Student: The target is a thioesterase domain-containing protein from Clostridia.

Target sequence: MFFREPKNNGLDCRLFGTILTQNEECPYHNLLDMYIVELAPGEAVMELPTQKEHLNSMEAVHGGVTFSLLDTVMGIAVRTQNINCVTVEANINYLKPVLKSDNLIAIGKVVKLGKKIIVTEGLINNKEGEKVAVARGTYYNTGQFLAPPAYLIEE

Starting minibinder: MSEKRIIRRAKKSLQILIVYPPKEMLNRVEKFKKEYGDKLSEETREIINELEEKFKSLIKNVKDPEEFKKKRREAIREGIEKLKKILE

Predicted starting complex, target first:
Amino acid sequence: MFFREPKNNGLDCRLFGTILTQNEECPYHNLLDMYIVELAPGEAVMELPTQKEHLNSMEAVHGGVTFSLLDTVMGIAVRTQNINCVTVEANINYLKPVLKSDNLIAIGKVVKLGKKIIVTEGLINNKEGEKVAVARGTYYNTGQFLAPPAYLIEE
Amino acid sequence: MSEKRIIRRAKKSLQILIVYPPKEMLNRVEKFKKEYGDKLSEETREIINELEEKFKSLIKNVKDPEEFKKKRREAIREGIEKLKKILE
């Protein structure tokens, strides 16, 4: 479906709006057409409809696009816990090539919420539900949390 | 930058408008029009202008918060579906 309203599945409404706003305003996320589908505590779902601009020289989706989506969705999963963070390490296993005219569905989950070190996992399915990549990520809590803009709806 | 790419950007901007109070919602539509409007066909600009006018009408005429939210969602969905038809 072309239209998909982002779903808030249990976050404070200001945190939800802040994460959506940051994704909408991020030039790199816009460059790659990354959309938030759903947010929950410790979990994020994103989609990336594949475009011509995502293709490598063999007309398959570039592995850097797939990695960027996994790093982003895992990082957003951390931010749903109201934690600002930076990537320490992330690894990816590419399981299946991604073809043109597809839609990538990425899921990121917090596995371990440590005081400073957060461990996450991620996976991407194609539009047919086949797993195309899996990831593990380690994120560092920078000691800051998101402060929602005053203009966001408080409900 | 192609019009198709700008339309996908518009979809992203429009689908999150539900998280803003009415004044900020309008400010964000105006910001989009200022940044991208001269790069769009007249047909696409008219779709966005029509949606903006629907928002202004809802703000003026719908006082019940739950009715406002429902009608705003309907307007956003309708506007995005019109943009989809241009993408072909």

Every structure and outcome here is a computational prediction rather than a measurement.

The first design is I16V/R73H. Binder I16 rests against target L20 and E24, and binder R73 forms a salt bridge with target E5. Would you predict a stronger or weaker binder?

Tutor: Weaker. V16 keeps the same neighbours, while H73 touches target F3 and hydrogen-bonds to E5. The smaller valine or the lost charge pair could be responsible. The starting sequence remains the working design.

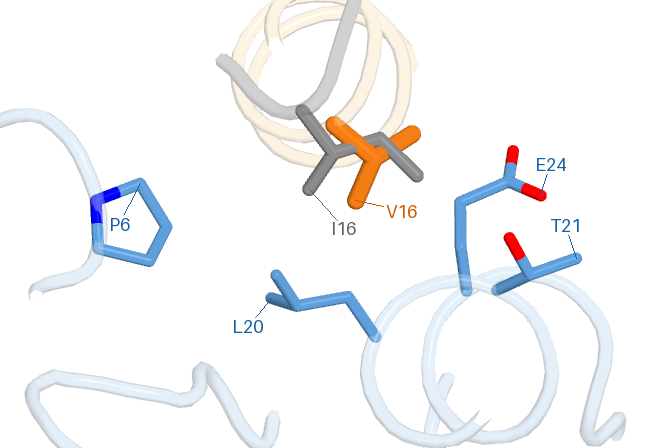
I16V beside target L20 and E24, with the old side chain gray, the new one orange and target residues blue. In every panel, a dashed line is a polar contact in that particular model; a bond that most other predictions lack is treated as absent in the text.

Student: Binder R5 grazes target N30, L31 and E53, and binder V19 sits on target F16 and G17. Does R5K/V19T compromise predicted binding?

Tutor: Yes, it does. K5 gains hydrogen bonds to the N30 and L31 backbones and a salt bridge with target D33. T19 keeps valine's contacts, but its hydroxyl may suit that nonpolar patch poorly.

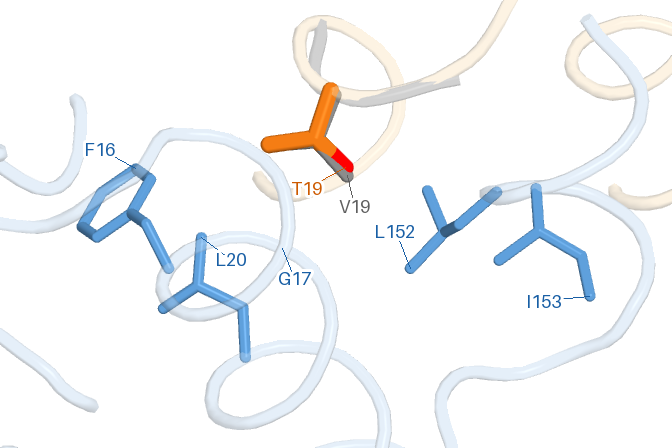
V19T beside target F16 and G17.

Student: Binder K12 hydrogen-bonds to target N30 and the N23 and M34 backbones; binder R77 leans on target F3. Could K12S/R77V tighten the hold?

Tutor: No, the predicted hold is far looser. V77 still meets F3, but S12 touches only target Y35, and binder R8 loses its bridge to target D33. Serine is probably too short to reach lysine's partners.

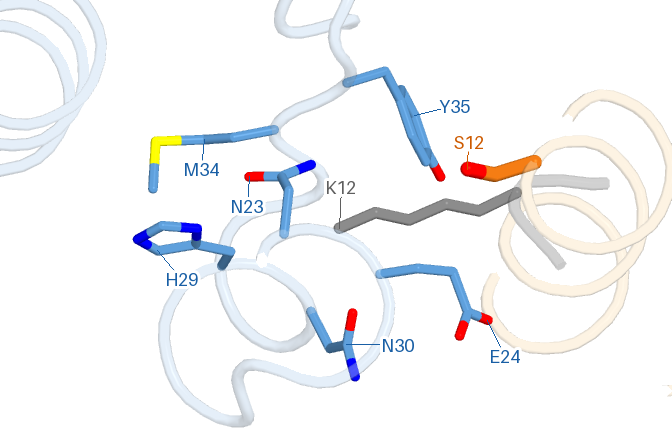
K12S with target N23, N30, M34 and Y35.

Student: Binder I18 contacts target E5. Could I18T/R77K, which also replaces that arginine on F3, boost binding?

Tutor: No, predicted binding stays about level, so the working design stands. T18 hydrogen-bonds to E5 and K77 still lies against F3, plausibly an even exchange.

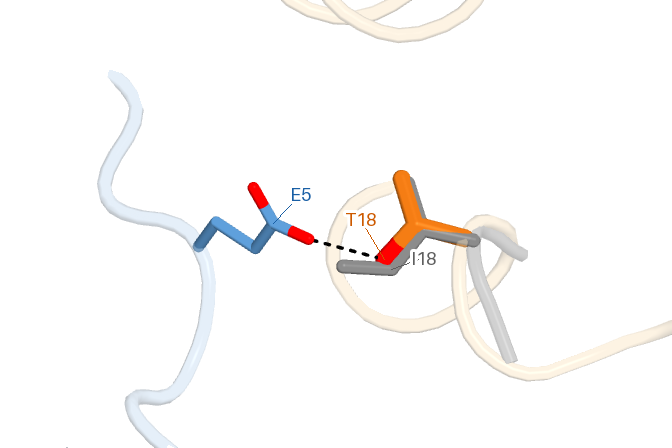
I18T beside target E5.

Student: Binder R8 pairs with target D33 and E53 and hydrogen-bonds to Q51; binder R28 pairs with target E24 and E25. Does R8L/R28H improve complementarity?

Tutor: No, modelled binding worsens sharply. L8 still touches Q51, and H28 only brushes target T21 and E25. Both lose their salt bridges, suggesting that these acidic patches favor positive partners.

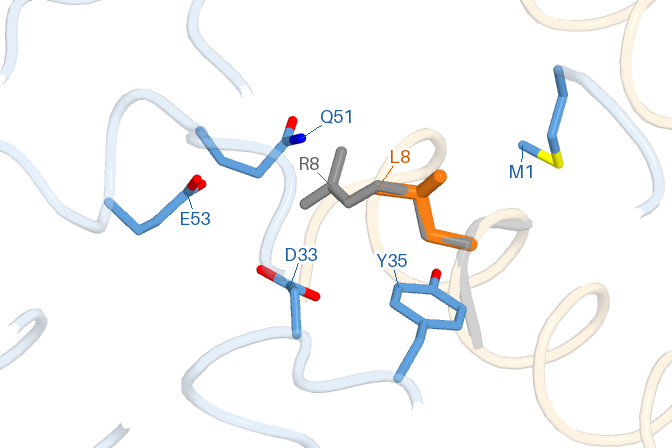
R8L with target D33, Q51 and E53.

Student: Binder I18 lies against target E5, and binder P21 hardly reaches target Y151. How would you class I18V/P21K: stronger, weaker or unchanged?

Tutor: Stronger in the prediction, and it becomes the working design. V18 retains E5. In the binder's loop, K21 hydrogen-bonds to the target's A150 and Y151 backbones and lies along Y151, L152 and I153. Unlike proline, lysine has a backbone NH to donate, which may help, though neither substitution is tested alone.

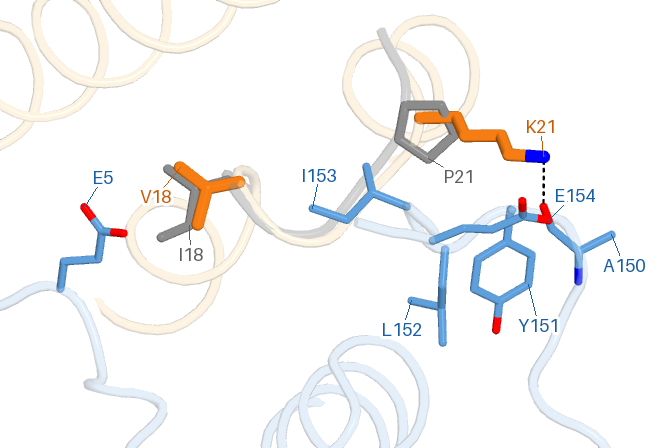
I18V/P21K with target E5 and A150 through E154.

Student: Binder K11 touches target F2 and Y35 and hydrogen-bonds to F2's backbone; binder I16 meets target L20 and E24. With K11T/I16L, would you expect stronger or weaker binding?

Tutor: Weaker, as modelled. L16 keeps those neighbours, but T11 merely skims target F3, and binder K12 lets go of target N23. Shortening one side chain and reshaping the other may unsettle the first helix's fit.

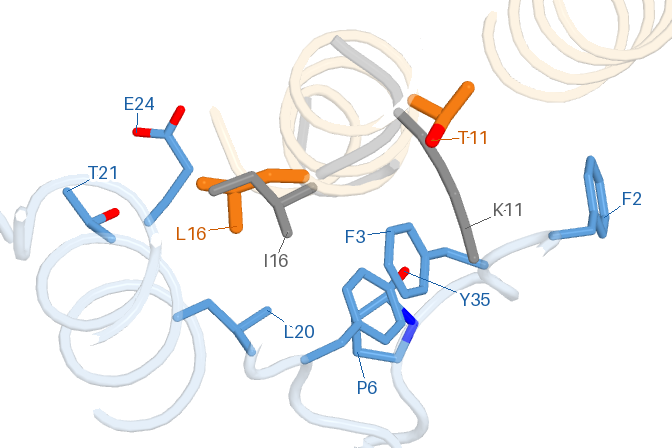
K11T/I16L with target F2, F3, L20, E24 and Y35.

Student: Binder R5 now bonds to the target's N30 and L31 backbones and pairs with D33; binder I80 covers target F2 and F3. Does R5K/I80V compromise binding?

Tutor: No, it is a predicted improvement, and both substitutions carry forward. K5 keeps those bonds and adds a salt bridge to target E53, while V80 has no steady contact. The bridge may help. R5K also appears in the weaker design with V19T, so its accompanying substitutions seem to matter.

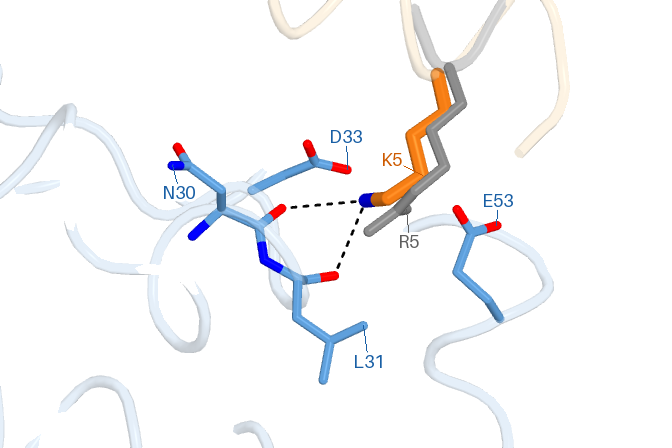
R5K with target N30, L31, D33 and E53.

Student: K5M/K21M replaces the lysines engaging target N30, L31, D33 and E53 at one end, and A150 through I153 at the other. Could it give a tighter hold?

Tutor: No, a much looser one is predicted. M5 scarcely reaches E53, while M21 touches target Y151 and E154 and bonds backbone to backbone with L152. Methionine offers length without lysine's charged, hydrogen-donating tip, a likely cost.

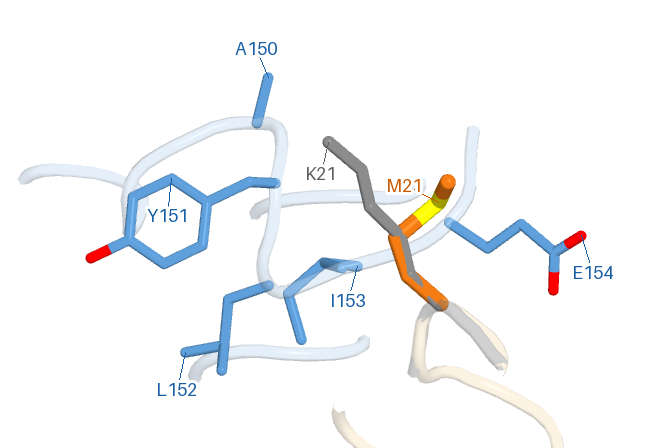
K21M beside target A150 through E154.

Student: Binder K21 holds the target's A150 and Y151 backbones, and binder K84 touches target M1. Could K21P/K84E boost affinity?

Tutor: No, computed affinity falls steeply. P21 contacts target Y151 and E155 without those hydrogen bonds, and E84 only grazes the target's N-terminus. This fits a role for the loop's bonds, although K84E may contribute.

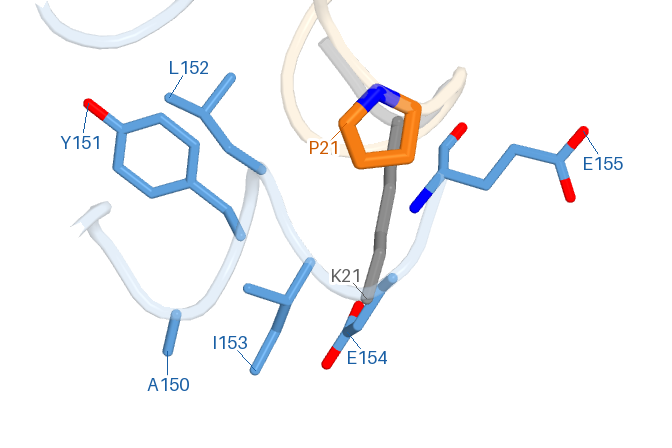
K21P with target A150, Y151 and E155.

Student: Binder R8 bridges to target D33 and E53, and binder R9 to target E24. Does R8E/R9Q make the surfaces more complementary?

Tutor: No, predicted binding is far worse. Q9 still hydrogen-bonds to E24, but E8 touches only target F3. Both positions lose their salt bridges, and the acidic patch probably repels glutamate.

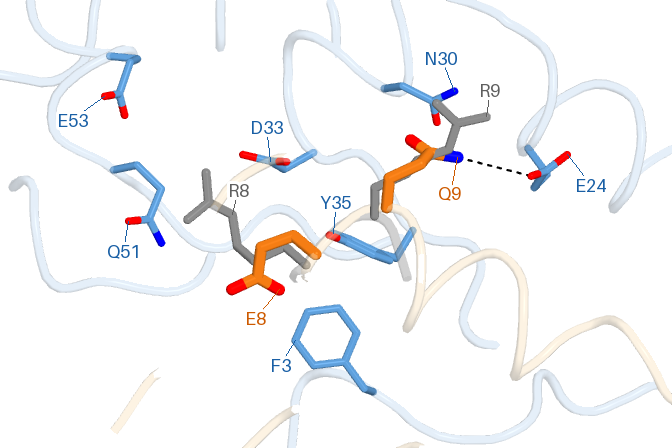
R8E/R9Q with target F3, E24, D33 and E53.

Student: Binder K5 and R8 share target D33 and E53. Where does K5Q/R8P belong: stronger, weaker or unchanged?

Tutor: Weaker, by prediction. Q5 just brushes E53, and P8 target Y35. Charge pairing disappears, and proline may strain the helix. The contacts don't explain why this drop is milder than the previous one.

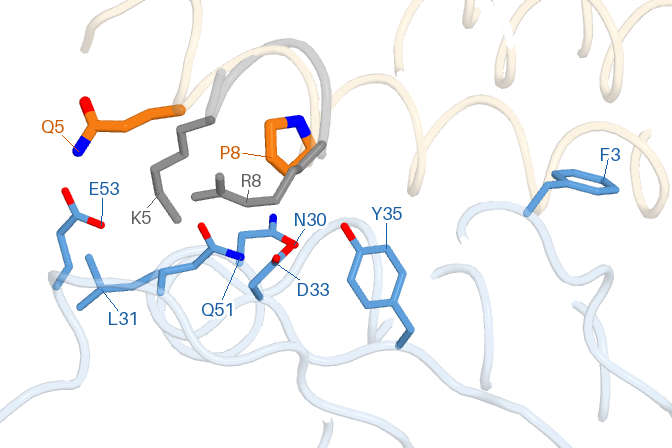
K5Q/R8P with target D33, Y35 and E53.

Student: R8F/I16L replaces that same salt-bridging arginine and the isoleucine against target P6, L20 and E24. Would you call the result stronger or weaker?

Tutor: Much weaker in the prediction. F8 lies against target F3, D33 and P49, L16 loses P6, and binder K5 loses its bonds to the target backbone. Aromatic packing seems a poor replacement for charge, though I16L may share the blame.

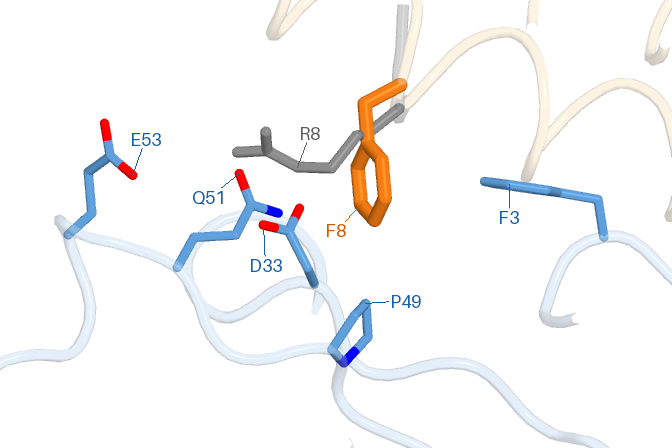
R8F with target F3, D33 and P49.

Student: Binder Y20 hydrogen-bonds to target T21 and nestles against Y151 and L152; binder R73 pairs with target E5. Does Y20S/R73Y compromise binding?

Tutor: Yes, severely, as modelled. S20 makes no lasting contact, Y73 meets target F3 instead of E5, and the binder shifts position. Losing the ring at 20 or the charge at 73 may remove an anchor.

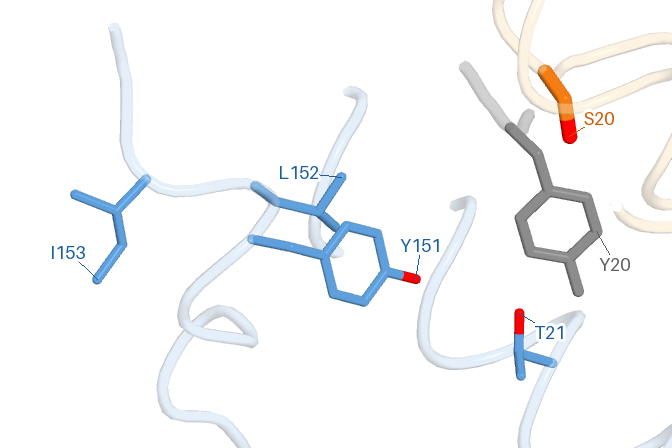
Y20S with target T21, Y151 and L152.

Student: Binder R9 engages target E24 and N30, while binder K12 meets target F3, N30 and Y35. Could R9Y/K12Y strengthen the grip?

Tutor: No, the expected grip is far looser. The binder cannot be placed reliably, so its new contacts are unknown. Bulky, neutral rings may fit this polar site poorly.

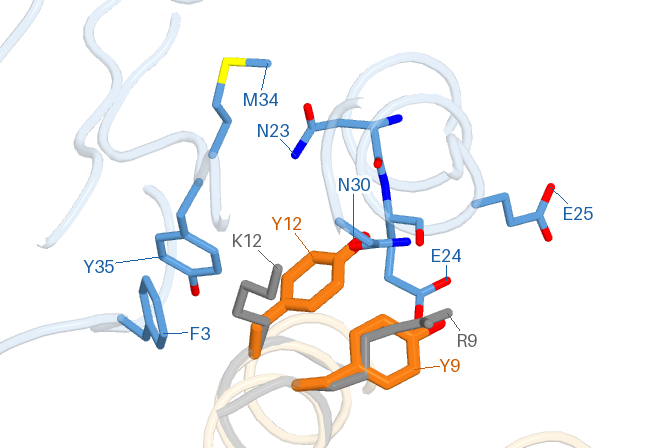
R9Y/K12Y laid onto the working design's pose, near target E24, N30 and Y35.

Student: Binder Q15 touches target R4 and bonds to the target's F3 and E5 backbones; binder V80 lacks a steady partner. Could Q15S/V80L boost binding?

Tutor: Yes, predicted binding rises, and both substitutions are kept. S15 rests on R4, and L80 skims target M1, F3 and R4. Binder K11 and K12 regain bonds to the target's F2 and N23 backbones, respectively. Serine may let the helix settle better, but the effects aren't separated.

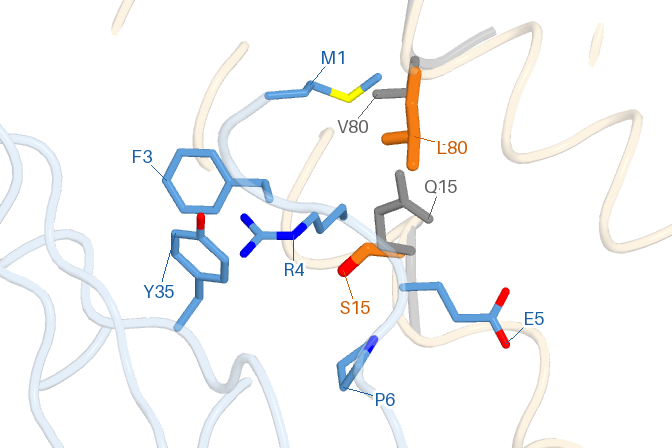
Q15S/V80L with target M1, F3, R4 and E5.

Student: Which design is best overall?

Tutor: That last one, carrying R5K/Q15S/I18V/P21K/I80L. It is predicted to bind far better than the start, with a confidently modelled interface.

Final sequence: MSEKKIIRRAKKSLSILVVYKPKEMLNRVEKFKKEYGDKLSEETREIINELEEKFKSLIKNVKDPEEFKKKRREAIREGLEKLKKILE

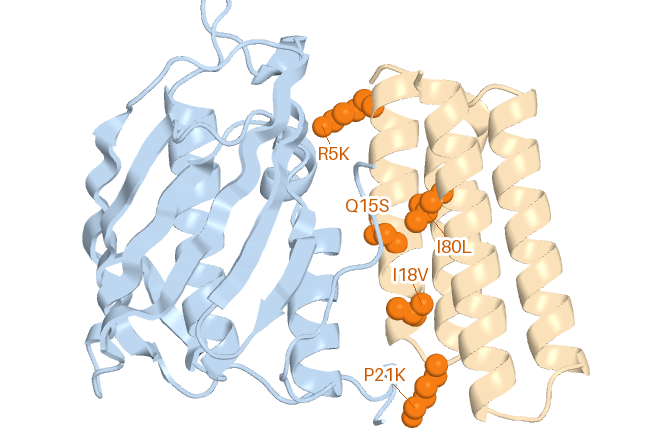
The final complex, with the target pale blue, the binder pale orange and side chains that differ from the start as orange spheres.

Student: What does this target want from a binder?

Tutor: The predictions favor long, positive side chains along the binder's first helix: K5 and R8 by target D33, R9 by target E24, and K12 reaching target N23, N30 and M34. They favor nonpolar I16 and V19 against target L20 and F16, then a binder loop with aromatic Y20 and hydrogen-bonding K21 along target A150 through I153. Binder R28 and R73 add salt bridges, while positions 15 and 18 accommodate smaller residues.

Because substitutions come in pairs, individual roles remain inferences. Still, the predictions argue against neutralizing or reversing those positive charges, shortening binder K12 or Y20, making position 19 polar, or putting proline at 21.